# A minibinder against bacterial lactoylglutathione lyase

The target was a bacterial lactoylglutathione lyase, of the enzyme family that detoxifies methylglyoxal. Its binding site comprised a patch of strands, an adjoining loop and a proline-rich tail.

Target sequence: MASQLFLNLPVQDLQRSVGFFTALGFTFNPDFTDENATCMVVNENAYVMLLVEAYFKTFTTKEVAGTSGSAEAIIAYSVDSREAVDQAVQTALANGGSASQDAQDYGFMYNHSFQDPDGHLWEVFWMDPAGPPAGSPSGEDPAGPQS

Starting binder, 94 residues in length: SPQLPPDTELSYAEFRRVATMWKDFRANEIREEAAAKGFSRRRLRRILREQRRLSEAFLAAAREIARTGTRPITAESMTNAFAFIREEIDRLLQ

Folding the sequences together gives this model.
Amino acid sequence: MASQLFLNLPVQDLQRSVGFFTALGFTFNPDFTDENATCMVVNENAYVMLLVEAYFKTFTTKEVAGTSGSAEAIIAYSVDSREAVDQAVQTALANGGSASQDAQDYGFMYNHSFQDPDGHLWEVFWMDPAGPPAGSPSGEDPAGPQS
Amino acid sequence: SPQLPPDTELSYAEFRRVATMWKDFRANEIREEAAAKGFSRRRLRRILREQRRLSEAFLAAAREIARTGTRPITAESMTNAFAFIREEIDRLLQ
Repeated sequence: MASQLFLNLPVQDLQRSVGFFTALGFTFNPDFTDENATCMVVNENAYVMLLVEAYFKTFTTKEVAGTSGSAEAIIAYSVDSREAVDQAVQTALANGGSASQDAQDYGFMYNHSFQDPDGHLWEVFWMDPAGPPAGSPSGEDPAGPQS
Repeated sequence: SPQLPPDTELSYAEFRRVATMWKDFRANEIREEAAAKGFSRRRLRRILREQRRLSEAFLAAAREIARTGTRPITAESMTNAFAFIREEIDRLLQ
């Protein structure tokens, strides 16, 4: 059985965050939703628990880390196309998120980024299912593998 | 956003990050194909081990290039490394 990931994120305003991530196309498990918390479904093995800050603080004696001028994590998820990457970022910017890093297009992989309304760092990327184009084997390139 | 020119220099850190994401994404595709083809657990394990070995060899080579500074790591060299790995693993999946 594969391990599951539950990422707990503190948020200032739960309904604001629910609206933001709903606009990005995420769904939530209503059975685990109340005024303090909700469970955002990324896939069958990955979930993001959005917790109002006061509730988050009941699970630790540490201070909640600030997102103004500092960061601890970048949360990355994949989507189905280059267009979906750009659409996710445009949607984030239109729904209370903010800009982060510029897009990078490696050909076989395209990624972009945004900040959510609480300033958490997100990356969204696409991986070409056809894979990278056929290229030259190593030979002249010292980066080539040894078999 | 336009695709990076092939001669664009990448840092080792960027190469490593992209390589790790690609490897893990590819490993899921390999598991799905192996399941669809009914491969034994031993055969699947061997294929995944080979992908890890090839990936680690390219990362080690890239780390050495970055340490010595003898030449740049480029977008093209990264693409070629991953294409080589993809082709080798596809052969094992047949």

The binder's first helix lay against the target's loop at Tyr106 and Phe108 and its strands at Met109, Phe125 and Met127. The second helix faced the tail, and the third reached both loop and tail. All structures and outcomes here were computed, with no measured affinities behind them.

## Trial 1. Positions 29 and 84

Leucine in place of Glu29 and arginine in place of Phe84 were predicted to improve binding. Leu29 rested against target Pro129, which glutamate had only grazed. Where phenylalanine had lacked a stable partner, Arg84 formed a salt bridge with target Asp141 and hydrogen bonds to the tail's backbone. Either the nonpolar fit or the charge pairing could have helped, and both swaps were kept.

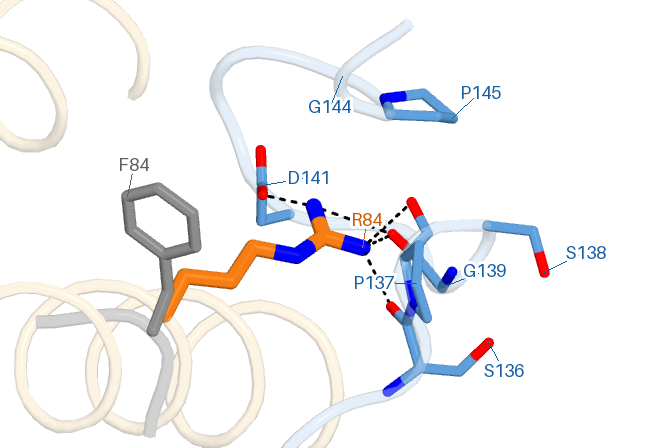
Arginine (orange) in place of Phe84 (gray), with target residues (blue) including Ser136, Pro137, Gly139 and Asp141. The close-ups each come from a single predicted structure, whose polar contacts are dashed; a bond that most other predictions lack is treated as absent in the text.

## Trial 2. Positions 3 and 25

Asparagine in place of Gln3, with leucine in place of Phe25, was predicted to be strongly deleterious relative to the best design so far. Gln3 had lain along target residues 105 to 107, and Phe25 against target Met127 and Pro129. The variant could not be placed reliably on the target, so its contacts offered no explanation.

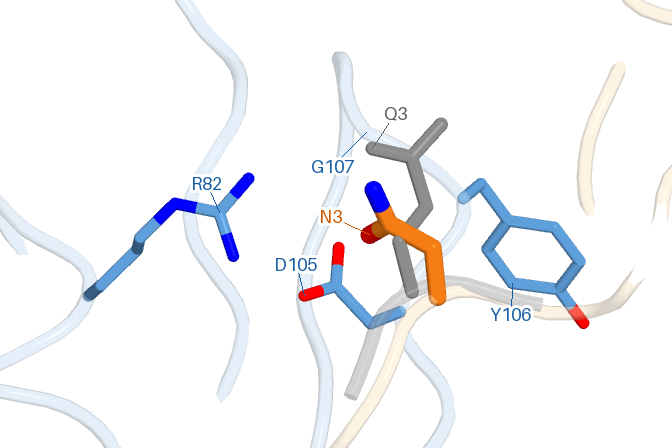
Asparagine in place of Gln3, with target Asp105, Tyr106 and Gly107.

## Trial 3. Positions 22 and 82

With tyrosine in place of Trp22 and leucine in place of Phe82, predicted affinity was higher. Tyr22 retained target Met127 and Pro132 but gave up Phe108, while Leu82 preserved contact with target Phe108 and Pro132. Binder Thr79 now reached target Phe108 and Pro133, suggesting that smaller side chains let the third helix settle closer. Both swaps were carried forward.

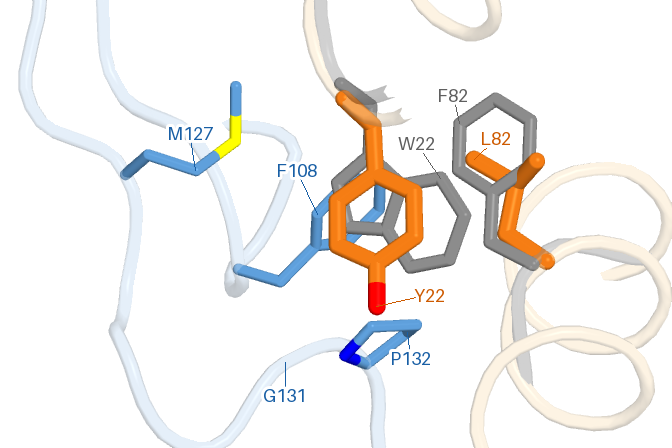
Tyrosine in place of Trp22 and leucine in place of Phe82, with target Phe108, Met127 and Pro132.

## Trial 4. Positions 14 and 18

Aspartate in place of Glu14 and glutamate in place of Val18 had a strongly negative predicted effect. The shorter Asp14 lost the hydrogen bond to target Tyr106. Glu18 gained one to target Asn111 but left Phe108, and its charge was probably costly in the nonpolar patch that valine had occupied.

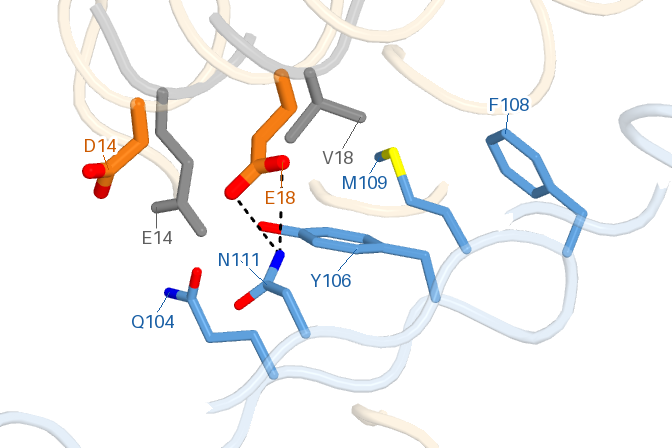
Aspartate in place of Glu14 and glutamate in place of Val18, with target Tyr106, Phe108 and Asn111.

## Trial 5. Positions 82 and 84

Phenylalanine in place of Leu82 and serine in place of Arg84 were predicted to impair binding. Phe82 kept target Phe108 but lost Pro132, and binder Thr79 lost the contacts gained in trial 3. Arg84 had only brushed target Asp141 in the best design so far, yet serine, which found no partner, may have forfeited a useful attraction.

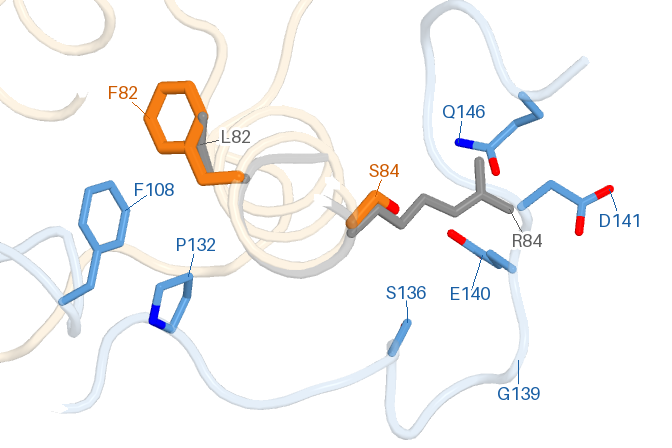
Phenylalanine in place of Leu82 and serine in place of Arg84, with target Phe108, Pro132 and Asp141.

## Trial 6. Positions 18 and 87

With tryptophan in place of Val18 and valine in place of Glu87, the modelled interface deteriorated sharply. Trp18 reached target Asn111 and Met127 but lost Phe108, and binder Glu14, Met21 and Met78 each lost an interaction. Position 87 had scarcely met the target, so crowding by the large ring seemed the likelier cause.

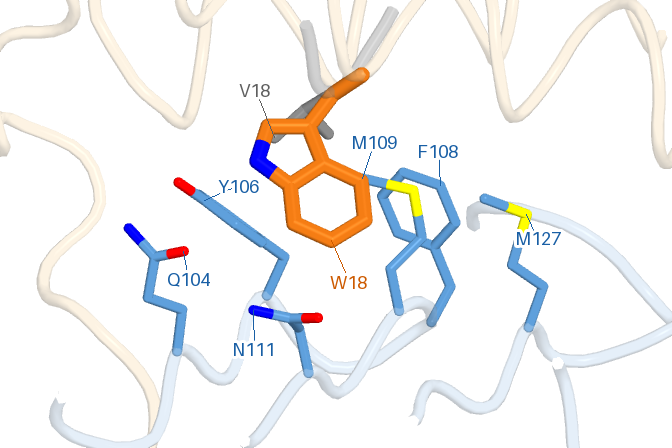
Tryptophan in place of Val18, with target Tyr106, Phe108, Met109 and Met127.

## Trial 7. Positions 17 and 80

Asparagine in place of Arg17, with isoleucine in place of Asn80, was predicted to be neutral. The arginine's salt bridge to target Glu123 disappeared, while Ile80 gained contact with target Pro142. These changes either cancelled or mattered little, and neither was kept.

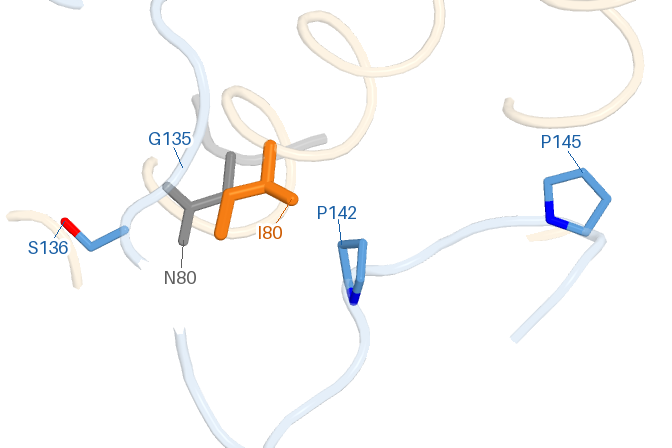
Isoleucine in place of Asn80, with target Gly135, Ser136 and Pro142.

## Trial 8. Positions 17 and 21

Glutamate in place of Arg17 and tryptophan in place of Met21 lowered predicted affinity. A like charge now faced target Glu123, probably turning attraction into repulsion. Trp21 kept target Met109 and Phe125 and added Ala76, but its own effect could not be separated.

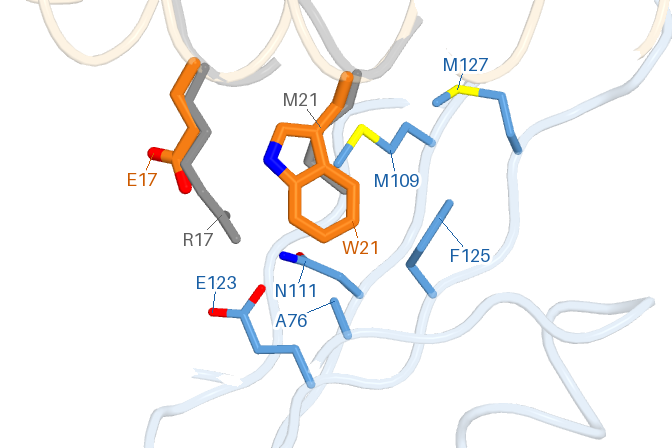
Glutamate in place of Arg17 and tryptophan in place of Met21, with target Met109, Glu123 and Phe125.

## Trial 9. Positions 22 and 82

Isoleucine in place of Tyr22 and phenylalanine in place of Leu82 were predicted to impair binding severely. Ile22 touched target Phe108 and Met127 but no longer Pro132, and Phe82 only skimmed leucine's former partners. Both positions thus loosened around the target proline, a plausible source of the loss.

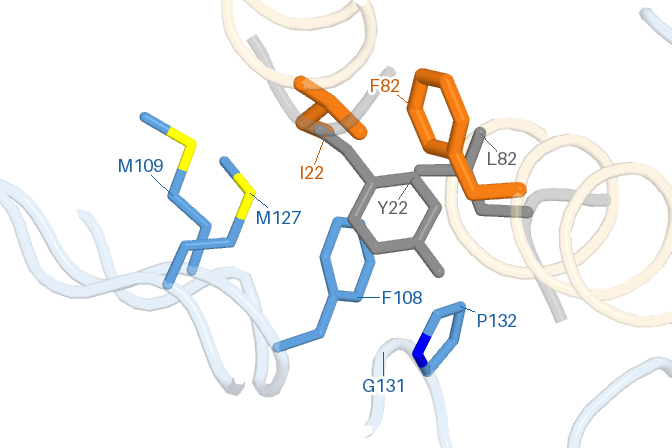
Isoleucine in place of Tyr22 and phenylalanine in place of Leu82, with target Phe108, Met127 and Pro132.

## Trial 10. Positions 76 and 80

Serine in place of Glu76 and leucine in place of Asn80 left predicted affinity about level. Binder position 76 had no lasting contact either way. Leu80 lay against target Gly135, Glu140 and Pro142, where asparagine had hardly engaged, but extra packing on this probably mobile tail seemed worth little. Neither swap was retained.

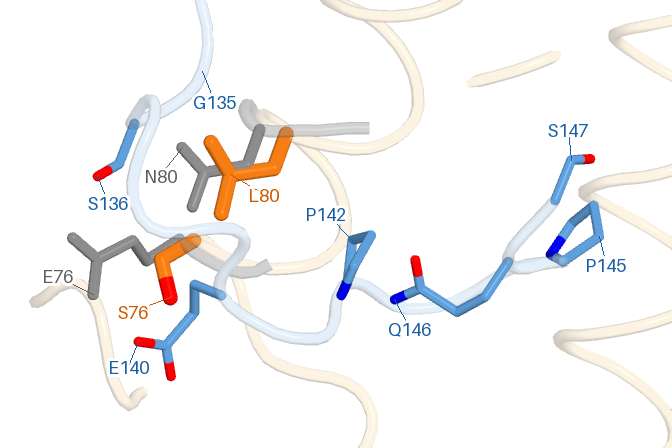
Serine in place of Glu76 and leucine in place of Asn80, with target Gly135, Glu140 and Pro142.

## Trial 11. Positions 18 and 71

For leucine in place of Val18 and histidine in place of Arg71, the predicted effect was negative. Leu18 lost target Phe108, and binder Glu14 lost its hydrogen bond, suggesting that even modest extra bulk fitted poorly. In a binder loop, His71 also gave up a salt bridge to target Asp141.

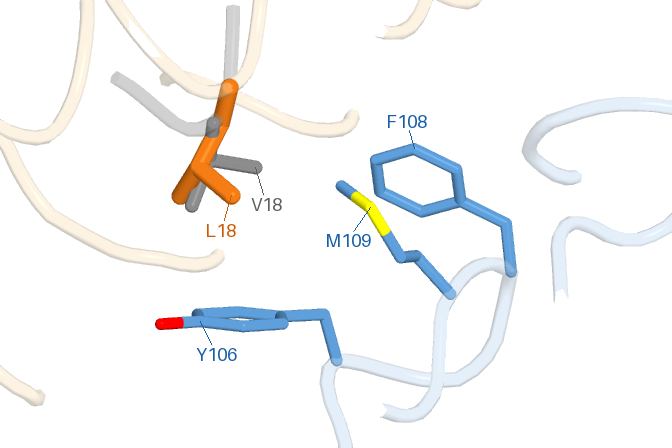
Leucine in place of Val18, with target Tyr106, Phe108 and Met109.

## Trial 12. Positions 17 and 80

Tryptophan in place of Arg17 and glutamate in place of Asn80 were predicted to be deleterious. Trp17 leaned on target Glu123 without pairing its charge. Glu80 met target Gly135 and Pro142 but brought a negative charge near an acidic tail, which may explain the difference from trial 7.

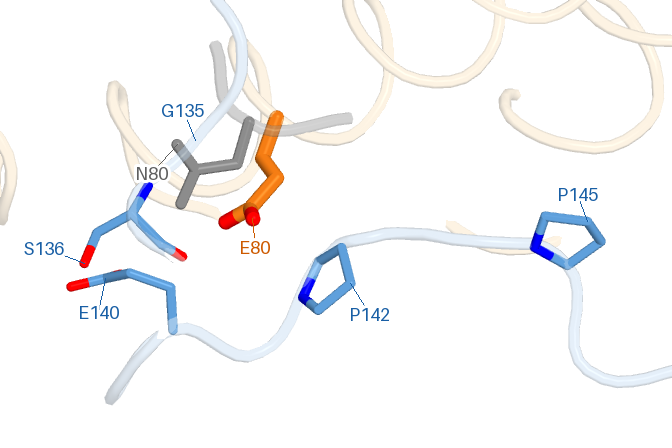
Glutamate in place of Asn80, with target Gly135, Glu140 and Pro142.

## Trial 13. Positions 25 and 83

With aspartate in place of Phe25 and leucine in place of Ala83, predicted affinity was far lower. Each position kept its target partner, Met127 and Pro132 respectively. However, a carboxylate suits methionine poorly, and the bulkier Leu83 may have displaced the third helix, since binder Thr79 and Leu82 both lost contacts.

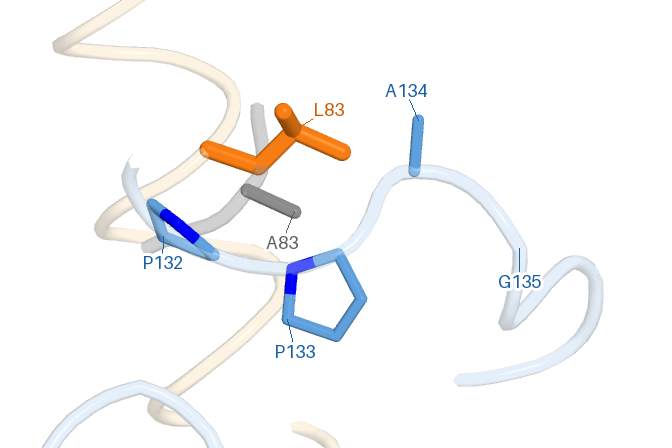
Leucine in place of Ala83, with target Pro132 and Pro133.

## Trial 14. Positions 14 and 58

Glutamine in place of Glu14 and leucine in place of Phe58 had a neutral predicted effect. Gln14 lost the hydrogen bond to target Tyr106, and Leu58, on the second helix, lost touch with target Asp141. Both interactions appeared dispensable, and the best design so far stayed unchanged.

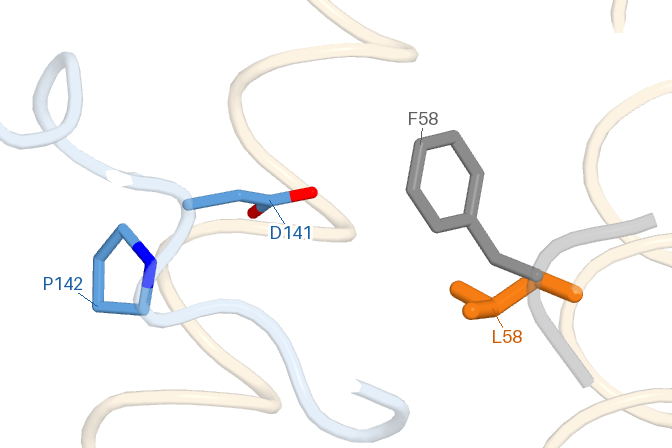
Leucine in place of Phe58, with target Asp141 and Pro142.

## Trial 15. Positions 29 and 75

Glutamine in place of Leu29 and valine in place of Ala75 were predicted to be beneficial. Gln29 replaced nonpolar contact with a hydrogen bond to the backbone of target Pro129, while Val75 came just within reach of target Tyr106. The amide's bond was a plausible cause, though it was not tested alone. Both swaps were kept.

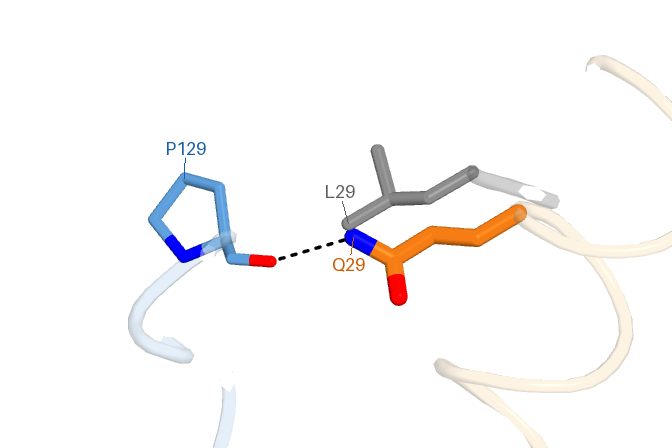
Glutamine in place of Leu29, with target Pro129.

## Trial 16. Positions 17 and 86

With glutamine in place of Arg17 and proline in place of Arg86, the modelled interface deteriorated greatly. Gln17 held target Glu123 by a hydrogen bond instead of a salt bridge. Pro86 lost arginine's contact with target Gly131 and its hydrogen bond to the Pro132 backbone, and probably distorted the third helix.

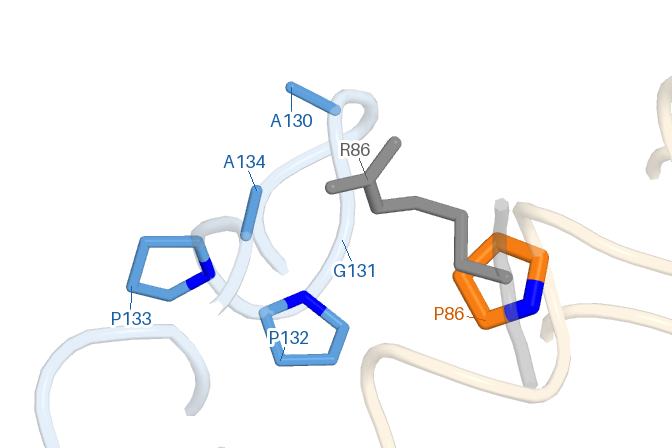
Proline in place of Arg86, with target Gly131 and Pro132.

## The final design and the target's preferences

The best design overall came from trial 15, with predicted binding far better than at the start. It carried Tyr22, Gln29, Val75, Leu82 and Arg84.

Final sequence: SPQLPPDTELSYAEFRRVATMYKDFRANQIREEAAAKGFSRRRLRRILREQRRLSEAFLAAAREIARTGTRPITVESMTNALARIREEIDRLLQ

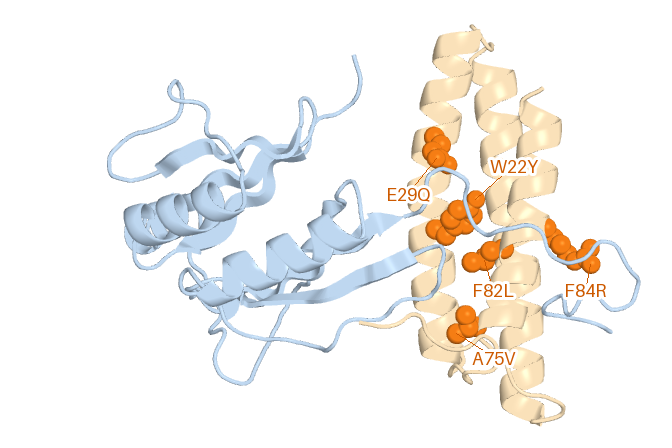
The final complex, with the target pale blue, the binder pale orange and side chains differing from the start as orange spheres.

The predictions favored a closely fitted, largely nonpolar core, although paired swaps left individual contributions uncertain. On the binder's first helix, this meant compact Val18 against target Tyr106, Phe108 and Met109, methionine at 21, and aromatic rings at 22 and 25 over target Met127. On the third, it meant Met78, Thr79, Leu82 and small Ala83 around target Phe108 and Pro132.

At the rim, the predictions favored the binder's hydrogen-bond donors Gln29 and Arg86 facing the target backbone, and Arg84 near target Asp141. Binder positions 14, 17, 58, 76 and 80 tolerated some uncharged replacements. The changes to avoid were extra bulk at 18 or 83, acids at 17, 18, 25 or 80, and proline at 86.